# Side-chain replacements in a minibinder against beta-phosphoglucomutase

The target was beta-phosphoglucomutase from Mollicutes.

Target sequence: MKFKGVIFDLDGVITDTAPLHFLAWSQAVKTIGISSLDKSFLDKLRGISRKESLEIISDFYNLKLTTNQFNNLLEQKNLLYKKTLQSIDKSWILPGIIDFIKDLKKHNIKICLGSSSFNAKDILTKLELINDFDYLVNPNEIKNSKPASDIFLKASELLGLDVKECVVIEDAIAGVKASHNANIFCIGINVDADIKLESTADLSINLLK

Starting binder sequence: GVDAREIARIEGFSRVPKIQYALIQLHENGIITLEELIRAIARRRQQPDRPKTLADLMGPEAAERLRERLREQQ

Here is the predicted structure of the unmutated complex.
Amino acid sequence: MKFKGVIFDLDGVITDTAPLHFLAWSQAVKTIGISSLDKSFLDKLRGISRKESLEIISDFYNLKLTTNQFNNLLEQKNLLYKKTLQSIDKSWILPGIIDFIKDLKKHNIKICLGSSSFNAKDILTKLELINDFDYLVNPNEIKNSKPASDIFLKASELLGLDVKECVVIEDAIAGVKASHNANIFCIGINVDADIKLESTADLSINLLK
Amino acid sequence: GVDAREIARIEGFSRVPKIQYALIQLHENGIITLEELIRAIARRRQQPDRPKTLADLMGPEAAERLRERLREQQ
């Protein structure tokens, strides 16, 4: 085996919670008079923090939010999102991921989650995947977000592997850049990388040999 | 609220973003539950290349609720 460790991003790779983020924002902004959140926000907010997401929504609707209104909406959205997360299950795992993880474990390849999400443990638990991961990066230990290398260097450290023995699986441009800034080989899902796949269903252990 | 006739027009073979938006609108209008929304999204993901109607994704009880809502608007 050329590669001994795989570092997964969460959203767009293991699962995709964008519809739940959209629903939570749609419900939160009703409290300030927006009856229906524009459908473009299903994709616009992908990979964007809660704070940045609300800034983008505010600019789109030309909102003049006080600091208190802004922070209240962030908290309301977070509570709504966490409530909906309780309803997901393993059917939300993206195609091919279960079989790929099974093959990784069969070949004694170590597995780390390289997500900055503070909900990552809850999500993996609901997907029944928490026990398949050897390590999860702790978001509190990451100083600089993607495209900085911090998260993937931390993942390789947790795995106890040289960066050349690791592979990152990512679906976002910033994540691919972060992997390359860490000198880690990257498989991209519908994004240009060292290997580009059109779907998670195309993941195969043969890509690691 | 969202016009039920507009929601029903989405039941065709639209690509994924329009179907997910329609399912979310059905949930926000009380036609499907959160659990039905979650399951419908999962069904679409498992067969992304096969066209599905909203009725196929939301299940027979929810599909009948939508049809009832449409009849009441006629």

All structures and binding effects described here were predicted; none were measured.

## Round 1: glutamine 25 to glutamate, isoleucine 41 to leucine, alanine 42 to serine

Binder Gln25 grazed target Ser36, Ile41 rested against target Pro19 and Trp92, and Ala42 met target Ser91. Compared with the starting design, the replacements were predicted to reduce affinity sharply. No reliable binding arrangement emerged. Altered branching at position 41 or added polarity at 42 may have disturbed the fit, but neither was tested alone.

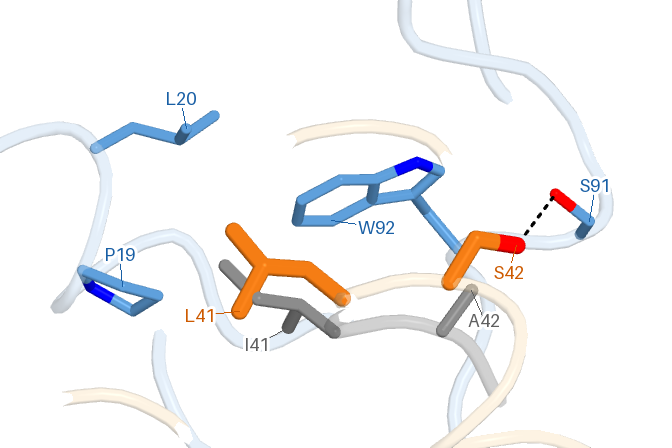
Isoleucine 41 to leucine and alanine 42 to serine near target Pro19, Ser91 and Trp92, with old side chains gray, new ones orange and target residues blue. These views use one predicted model apiece and draw its polar contacts as dashes; some don't hold up in repeat predictions, and the text doesn't count them.

## Round 2: leucine 34 to threonine, isoleucine 41 to threonine

In the binder's third helix, Leu34 touched target Thr84, and Ile41 touched target Pro19 and Trp92. With both replaced, predicted affinity worsened greatly. The variant could not be placed with confidence, perhaps because the smaller, more polar threonines covered nonpolar surface poorly.

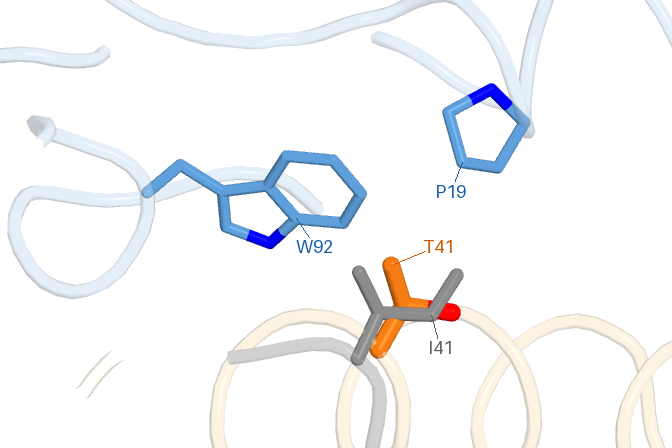
Isoleucine 41 to threonine beside target Pro19 and Trp92.

## Round 3: tyrosine 21 to glutamine, arginine 45 to histidine

Binder Tyr21 lay against target Phe22 and Lys39, while Arg45 contacted target Trp92 and hydrogen-bonded to the target's Asp16 backbone. All told, the variant was expected to bind far more weakly. Its contacts were uncertain. Losing either the tyrosine ring or arginine's reach could have been responsible.

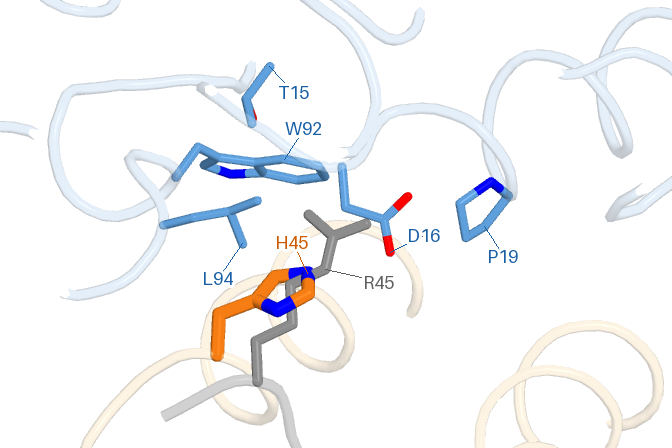
Arginine 45 to histidine near target Asp16 and Trp92.

## Round 4: glutamate 28 to threonine, leucine 34 to alanine

Binder Glu28 touched target Leu23, hydrogen-bonded to target Ser26 and formed a salt bridge with target Lys30; binder Leu34 met target Thr84. The computed outcome was a large loss of binding. No dependable complex resulted, possibly because threonine lacked the charge to pair with lysine and alanine offered little packing surface.

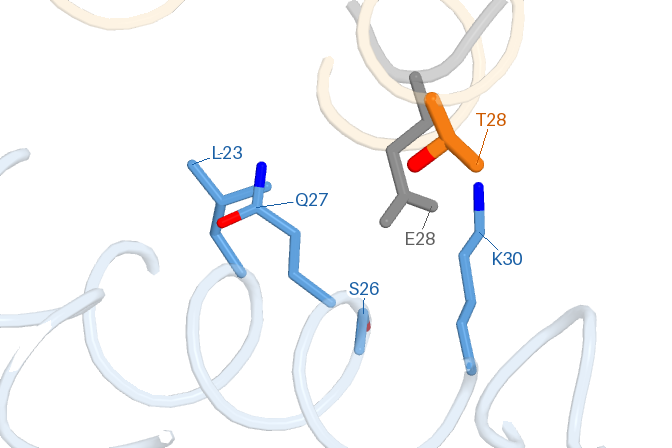
Glutamate 28 to threonine near target Leu23, Ser26 and Lys30.

## Round 5: tyrosine 21 to glutamate, histidine 27 to asparagine, arginine 45 to lysine

Binder Tyr21 contacted target Phe22 and Lys39, His27 contacted target Leu23, and Arg45 reached target Asp16 and Trp92. The modelled interaction lost much of its strength against the starting design, which remained the best design so far. Placement was unreliable. Exchanging an aromatic ring for a charge beside target Phe22 was one plausible cause.

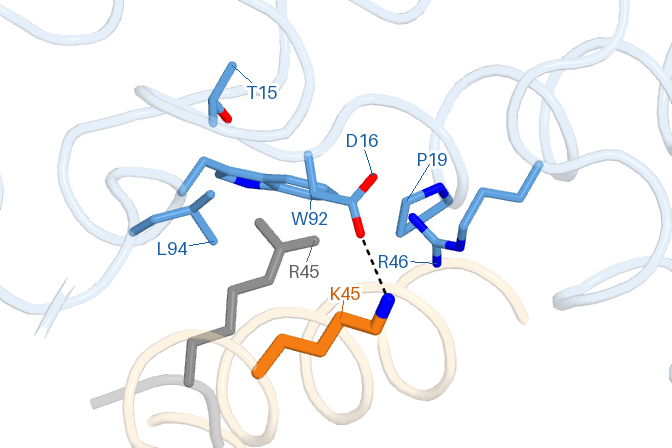
Arginine 45 to lysine near target Asp16, Trp92 and Leu94.

## Round 6: proline 17 to methionine, arginine 44 to asparagine, arginine 69 to leucine

None of these binder residues, in the second, third and fifth helices respectively, touched the target consistently. Predicted binding improved, and all three replacements were carried forward.

Met17 now lay against target Asp43, while Asn44 and Leu69 made no lasting contact. In a binder loop, Ile10 gained contact with target Lys39, and Phe13 with target Lys39 and Leu42. Removing proline's backbone constraint may have let this loop settle against the target, although that replacement was not isolated.

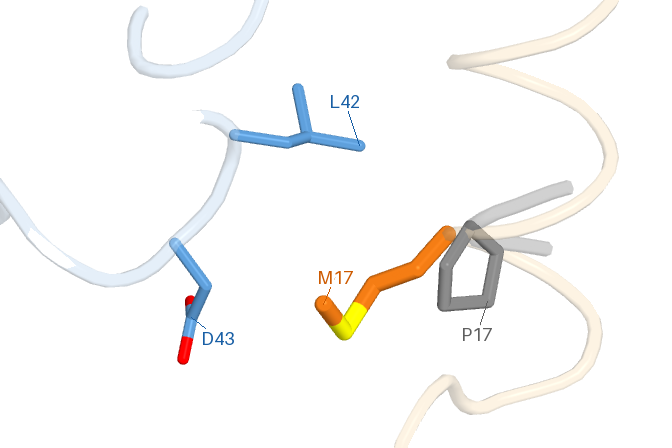
Proline 17 to methionine near target Leu42 and Asp43.

## Round 7: phenylalanine 13 to tryptophan, tyrosine 21 to tryptophan, glutamate 28 to valine

Binder Phe13 touched target Lys39 and Leu42, Tyr21 touched target Phe22 and Lys39, and Glu28 engaged target Leu23 and Ser26. Compared with the best design so far, the replacements were predicted to roughly preserve affinity, and were not kept.

Both tryptophans retained their predecessors' contacts, suggesting room for larger rings. Val28 lost the hydrogen bond to target Ser26 and only brushed target Leu23 and Lys30, so glutamate appeared dispensable in this combination.

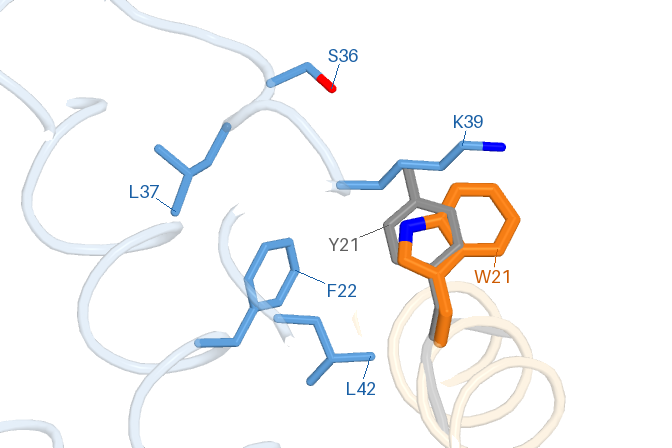
Tyrosine 21 to tryptophan near target Phe22 and Lys39.

## Round 8: arginine 65 to lysine, glutamine 73 to leucine

Both residues sat in the binder's fifth helix, without persistent target contacts. Predicted affinity was about the same, and the pair was not adopted. The new side chains also stayed out of the interface, which probably explained the result.

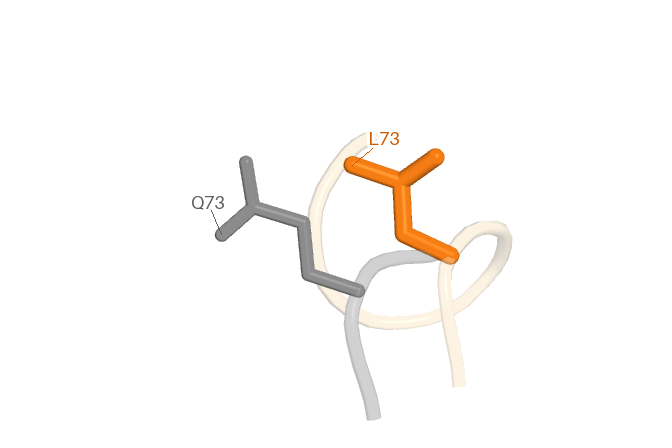
Glutamine 73 to leucine, with the old binder overlaid on the new pose and no target residue near enough to draw.

## Round 9: isoleucine 24 to glutamate, leucine 34 to alanine, alanine 42 to serine

Binder Ile24 nestled against target Pro19 and Phe22, Leu34 against target Thr84, and Ala42 against target Ser91. Overall, the variant was expected to bind much more weakly. It had no well-defined position on the target. Burying a carboxylate against nonpolar rings was a likely penalty, though the other two replacements had also appeared in weakened variants.

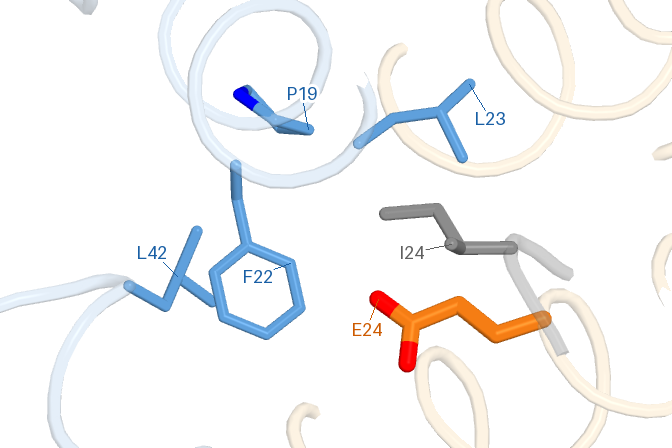
Isoleucine 24 to glutamate near target Pro19, Phe22 and Leu23.

## Round 10: alanine 22 to leucine, arginine 45 to asparagine

Binder Ala22 had no regular target partner, while Arg45 hydrogen-bonded to the target's Asp16 backbone and touched target Trp92 and Leu94. The predicted outcome was a gain in binding, and both replacements were kept.

Leu22 likewise found no partner, and Asn45 only skimmed target Asp16, Leu94 and Pro95. These contacts did not explain the gain.

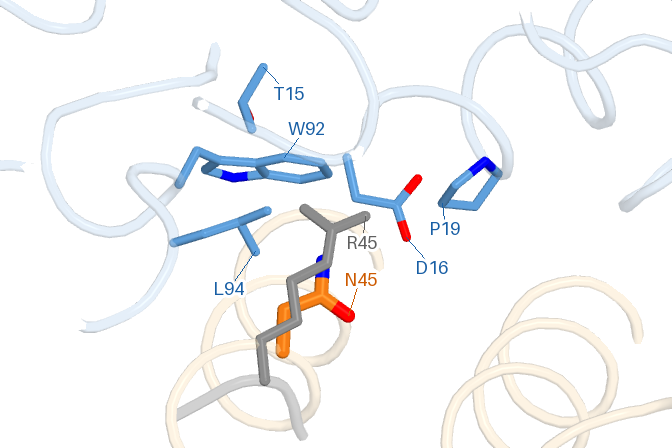
Arginine 45 to asparagine near target Asp16, Trp92 and Leu94.

## Round 11: isoleucine 10 to valine, glutamate 28 to arginine, glutamate 35 to tryptophan

Binder Ile10 touched target Lys39, Glu28 engaged target Leu23, Ser26 and Lys30, and Glu35 grazed target Ser87. The modelled interaction was far weaker than that of the best design so far. New contacts could not be assigned. Arg28 may have turned the salt bridge with target Lys30 into repulsion, though the other replacements could have contributed.

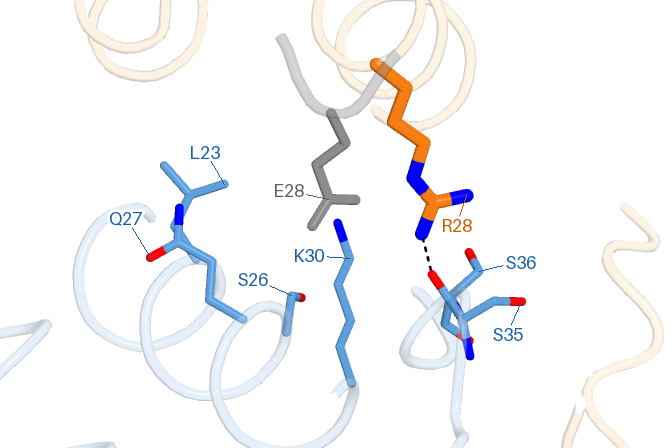
Glutamate 28 to arginine near target Leu23, Ser26 and Lys30.

## Round 12: tyrosine 21 to asparagine, glutamate 28 to glutamine, glutamine 46 to tyrosine

Binder Tyr21 met target Phe22 and Lys39, Glu28 paired with target Lys30, and Gln46 hydrogen-bonded to the target backbone at Ser91 and Ile93. Predicted binding deteriorated severely. No trustworthy arrangement was found, perhaps reflecting the combined loss of ring packing, a charge pair and backbone hydrogen bonds.

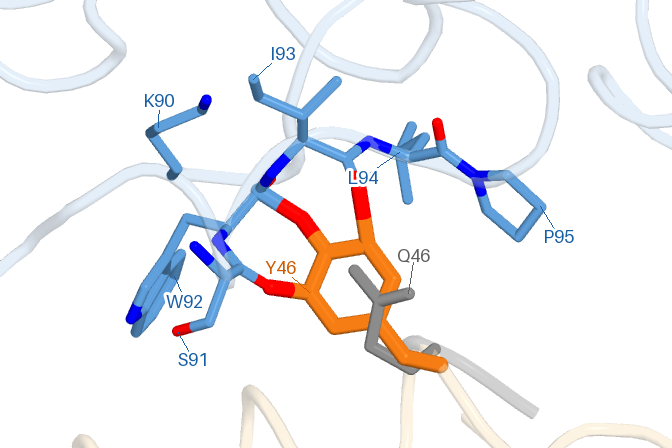
Glutamine 46 to tyrosine near target Ser91 and Ile93.

## Round 13: leucine 26 to methionine, lysine 52 to glutamate, arginine 65 to lysine

These binder residues, in the second, fourth and fifth helices, lacked stable target contacts. Compared with the best design so far, the replacements were predicted to enhance affinity, and all were carried forward.

The new residues made no lasting contact either. Elsewhere, binder Leu34 lost contact with target Thr84, and Gln46 lost its hydrogen bond to target Ser91. The contacts left the improvement unexplained.

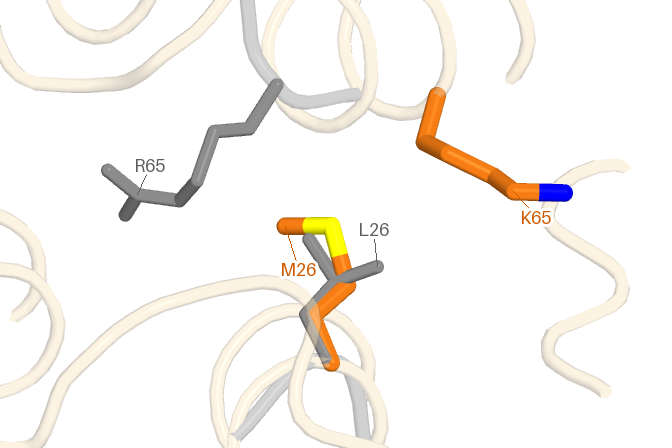
Leucine 26 to methionine and arginine 65 to lysine, with no target residue near enough to draw.

## Round 14: glutamine 25 to aspartate, isoleucine 41 to leucine, glutamine 46 to arginine

Binder Gln25 had no consistent target partner, Ile41 touched target Pro19 and Trp92, and Gln46 hydrogen-bonded to the target's Ile93 backbone. Computed affinity worsened greatly. The bound geometry was uncertain. As in round 1, leucine may have fitted poorly at position 41, although both variants also carried an acid at position 25.

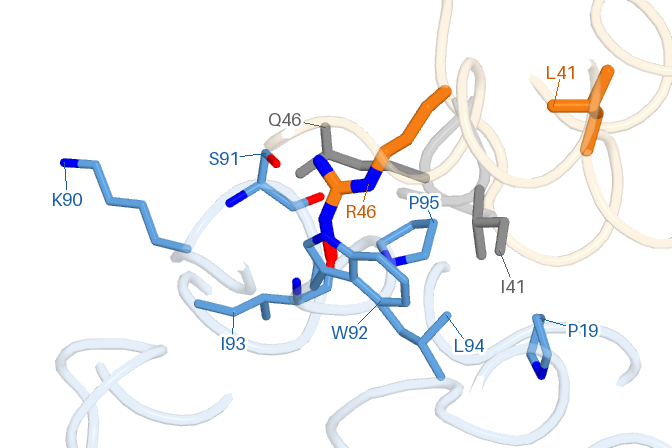
Glutamine 46 to arginine and isoleucine 41 to leucine near target Pro19, Trp92 and Ile93.

## Round 15: glutamate 28 to aspartate, isoleucine 41 to tyrosine, asparagine 45 to threonine

Binder Glu28 engaged target Leu23, Ser26 and Lys30, Ile41 met target Pro19 and Trp92, and Asn45 by now hydrogen-bonded to the target's Asp16 backbone. All told, the variant was predicted to bind far more weakly. It could not be positioned reliably. Tyrosine may have crowded its site, while aspartate and threonine may have fallen short of their partners.

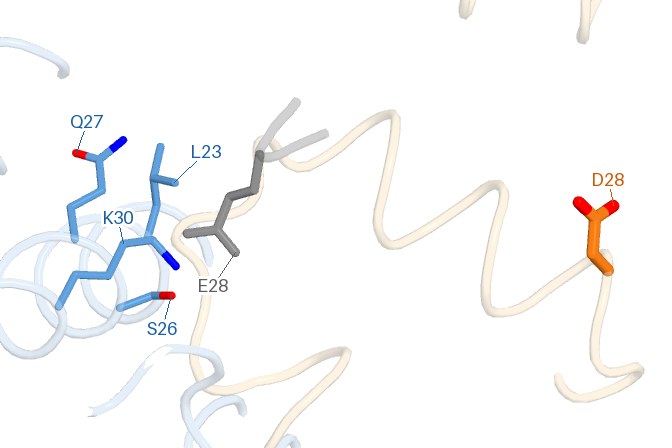
Glutamate 28 to aspartate near target Ser26 and Lys30, with the variant overlaid on the earlier design's pose.

## The resulting design and what the predictions favored

The round 13 design, carrying the replacements from rounds 6, 10 and 13, was best overall. Its interface was modelled with confidence, and it was predicted to bind far better than the start.

Final binder sequence: GVDAREIARIEGFSRVMKIQYLLIQMHENGIITLEELIRAIARNNQQPDRPETLADLMGPEAAEKLRELLREQQ

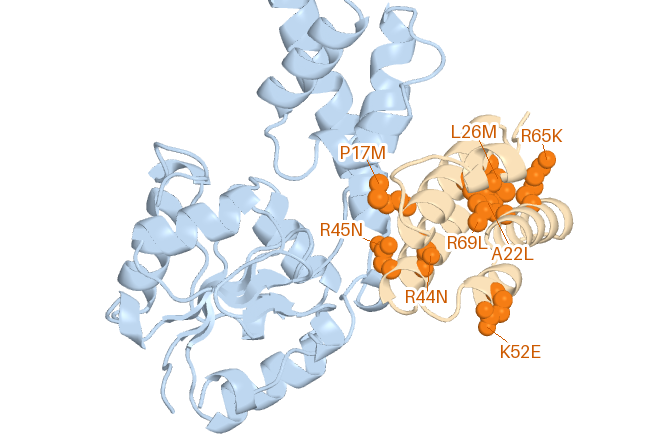
The whole final complex, with the target pale blue, the binder pale orange and side chains differing from the start as orange spheres.

The predictions favored a nonpolar center, with binder Ile24, Ile38, Ile41 and Ala42 together covering target Pro19, Phe22 and Trp92. Beside it, aromatic rings at binder positions 13 and 21, along with Ile10 and Met17, extended the interface over target Lys39, Leu42 and Asp43, and His27 met target Leu23.

Around this center, the favored design used polar side chains: Glu28 for target Ser26 and Lys30, Gln20 and Asn45 for target Asp16, and Gln46 for the target's Ile93 backbone. Position 45 did not require arginine, and position 28 tolerated valine in one combination.

Because replacements always came in groups, individual effects remained inferences. With that limit, the predictions argued against small polar or acidic residues at binder position 21, an acid at 24, a positive charge at 28, bulkier residues at 46, and changes to the shape or polarity of Ile41.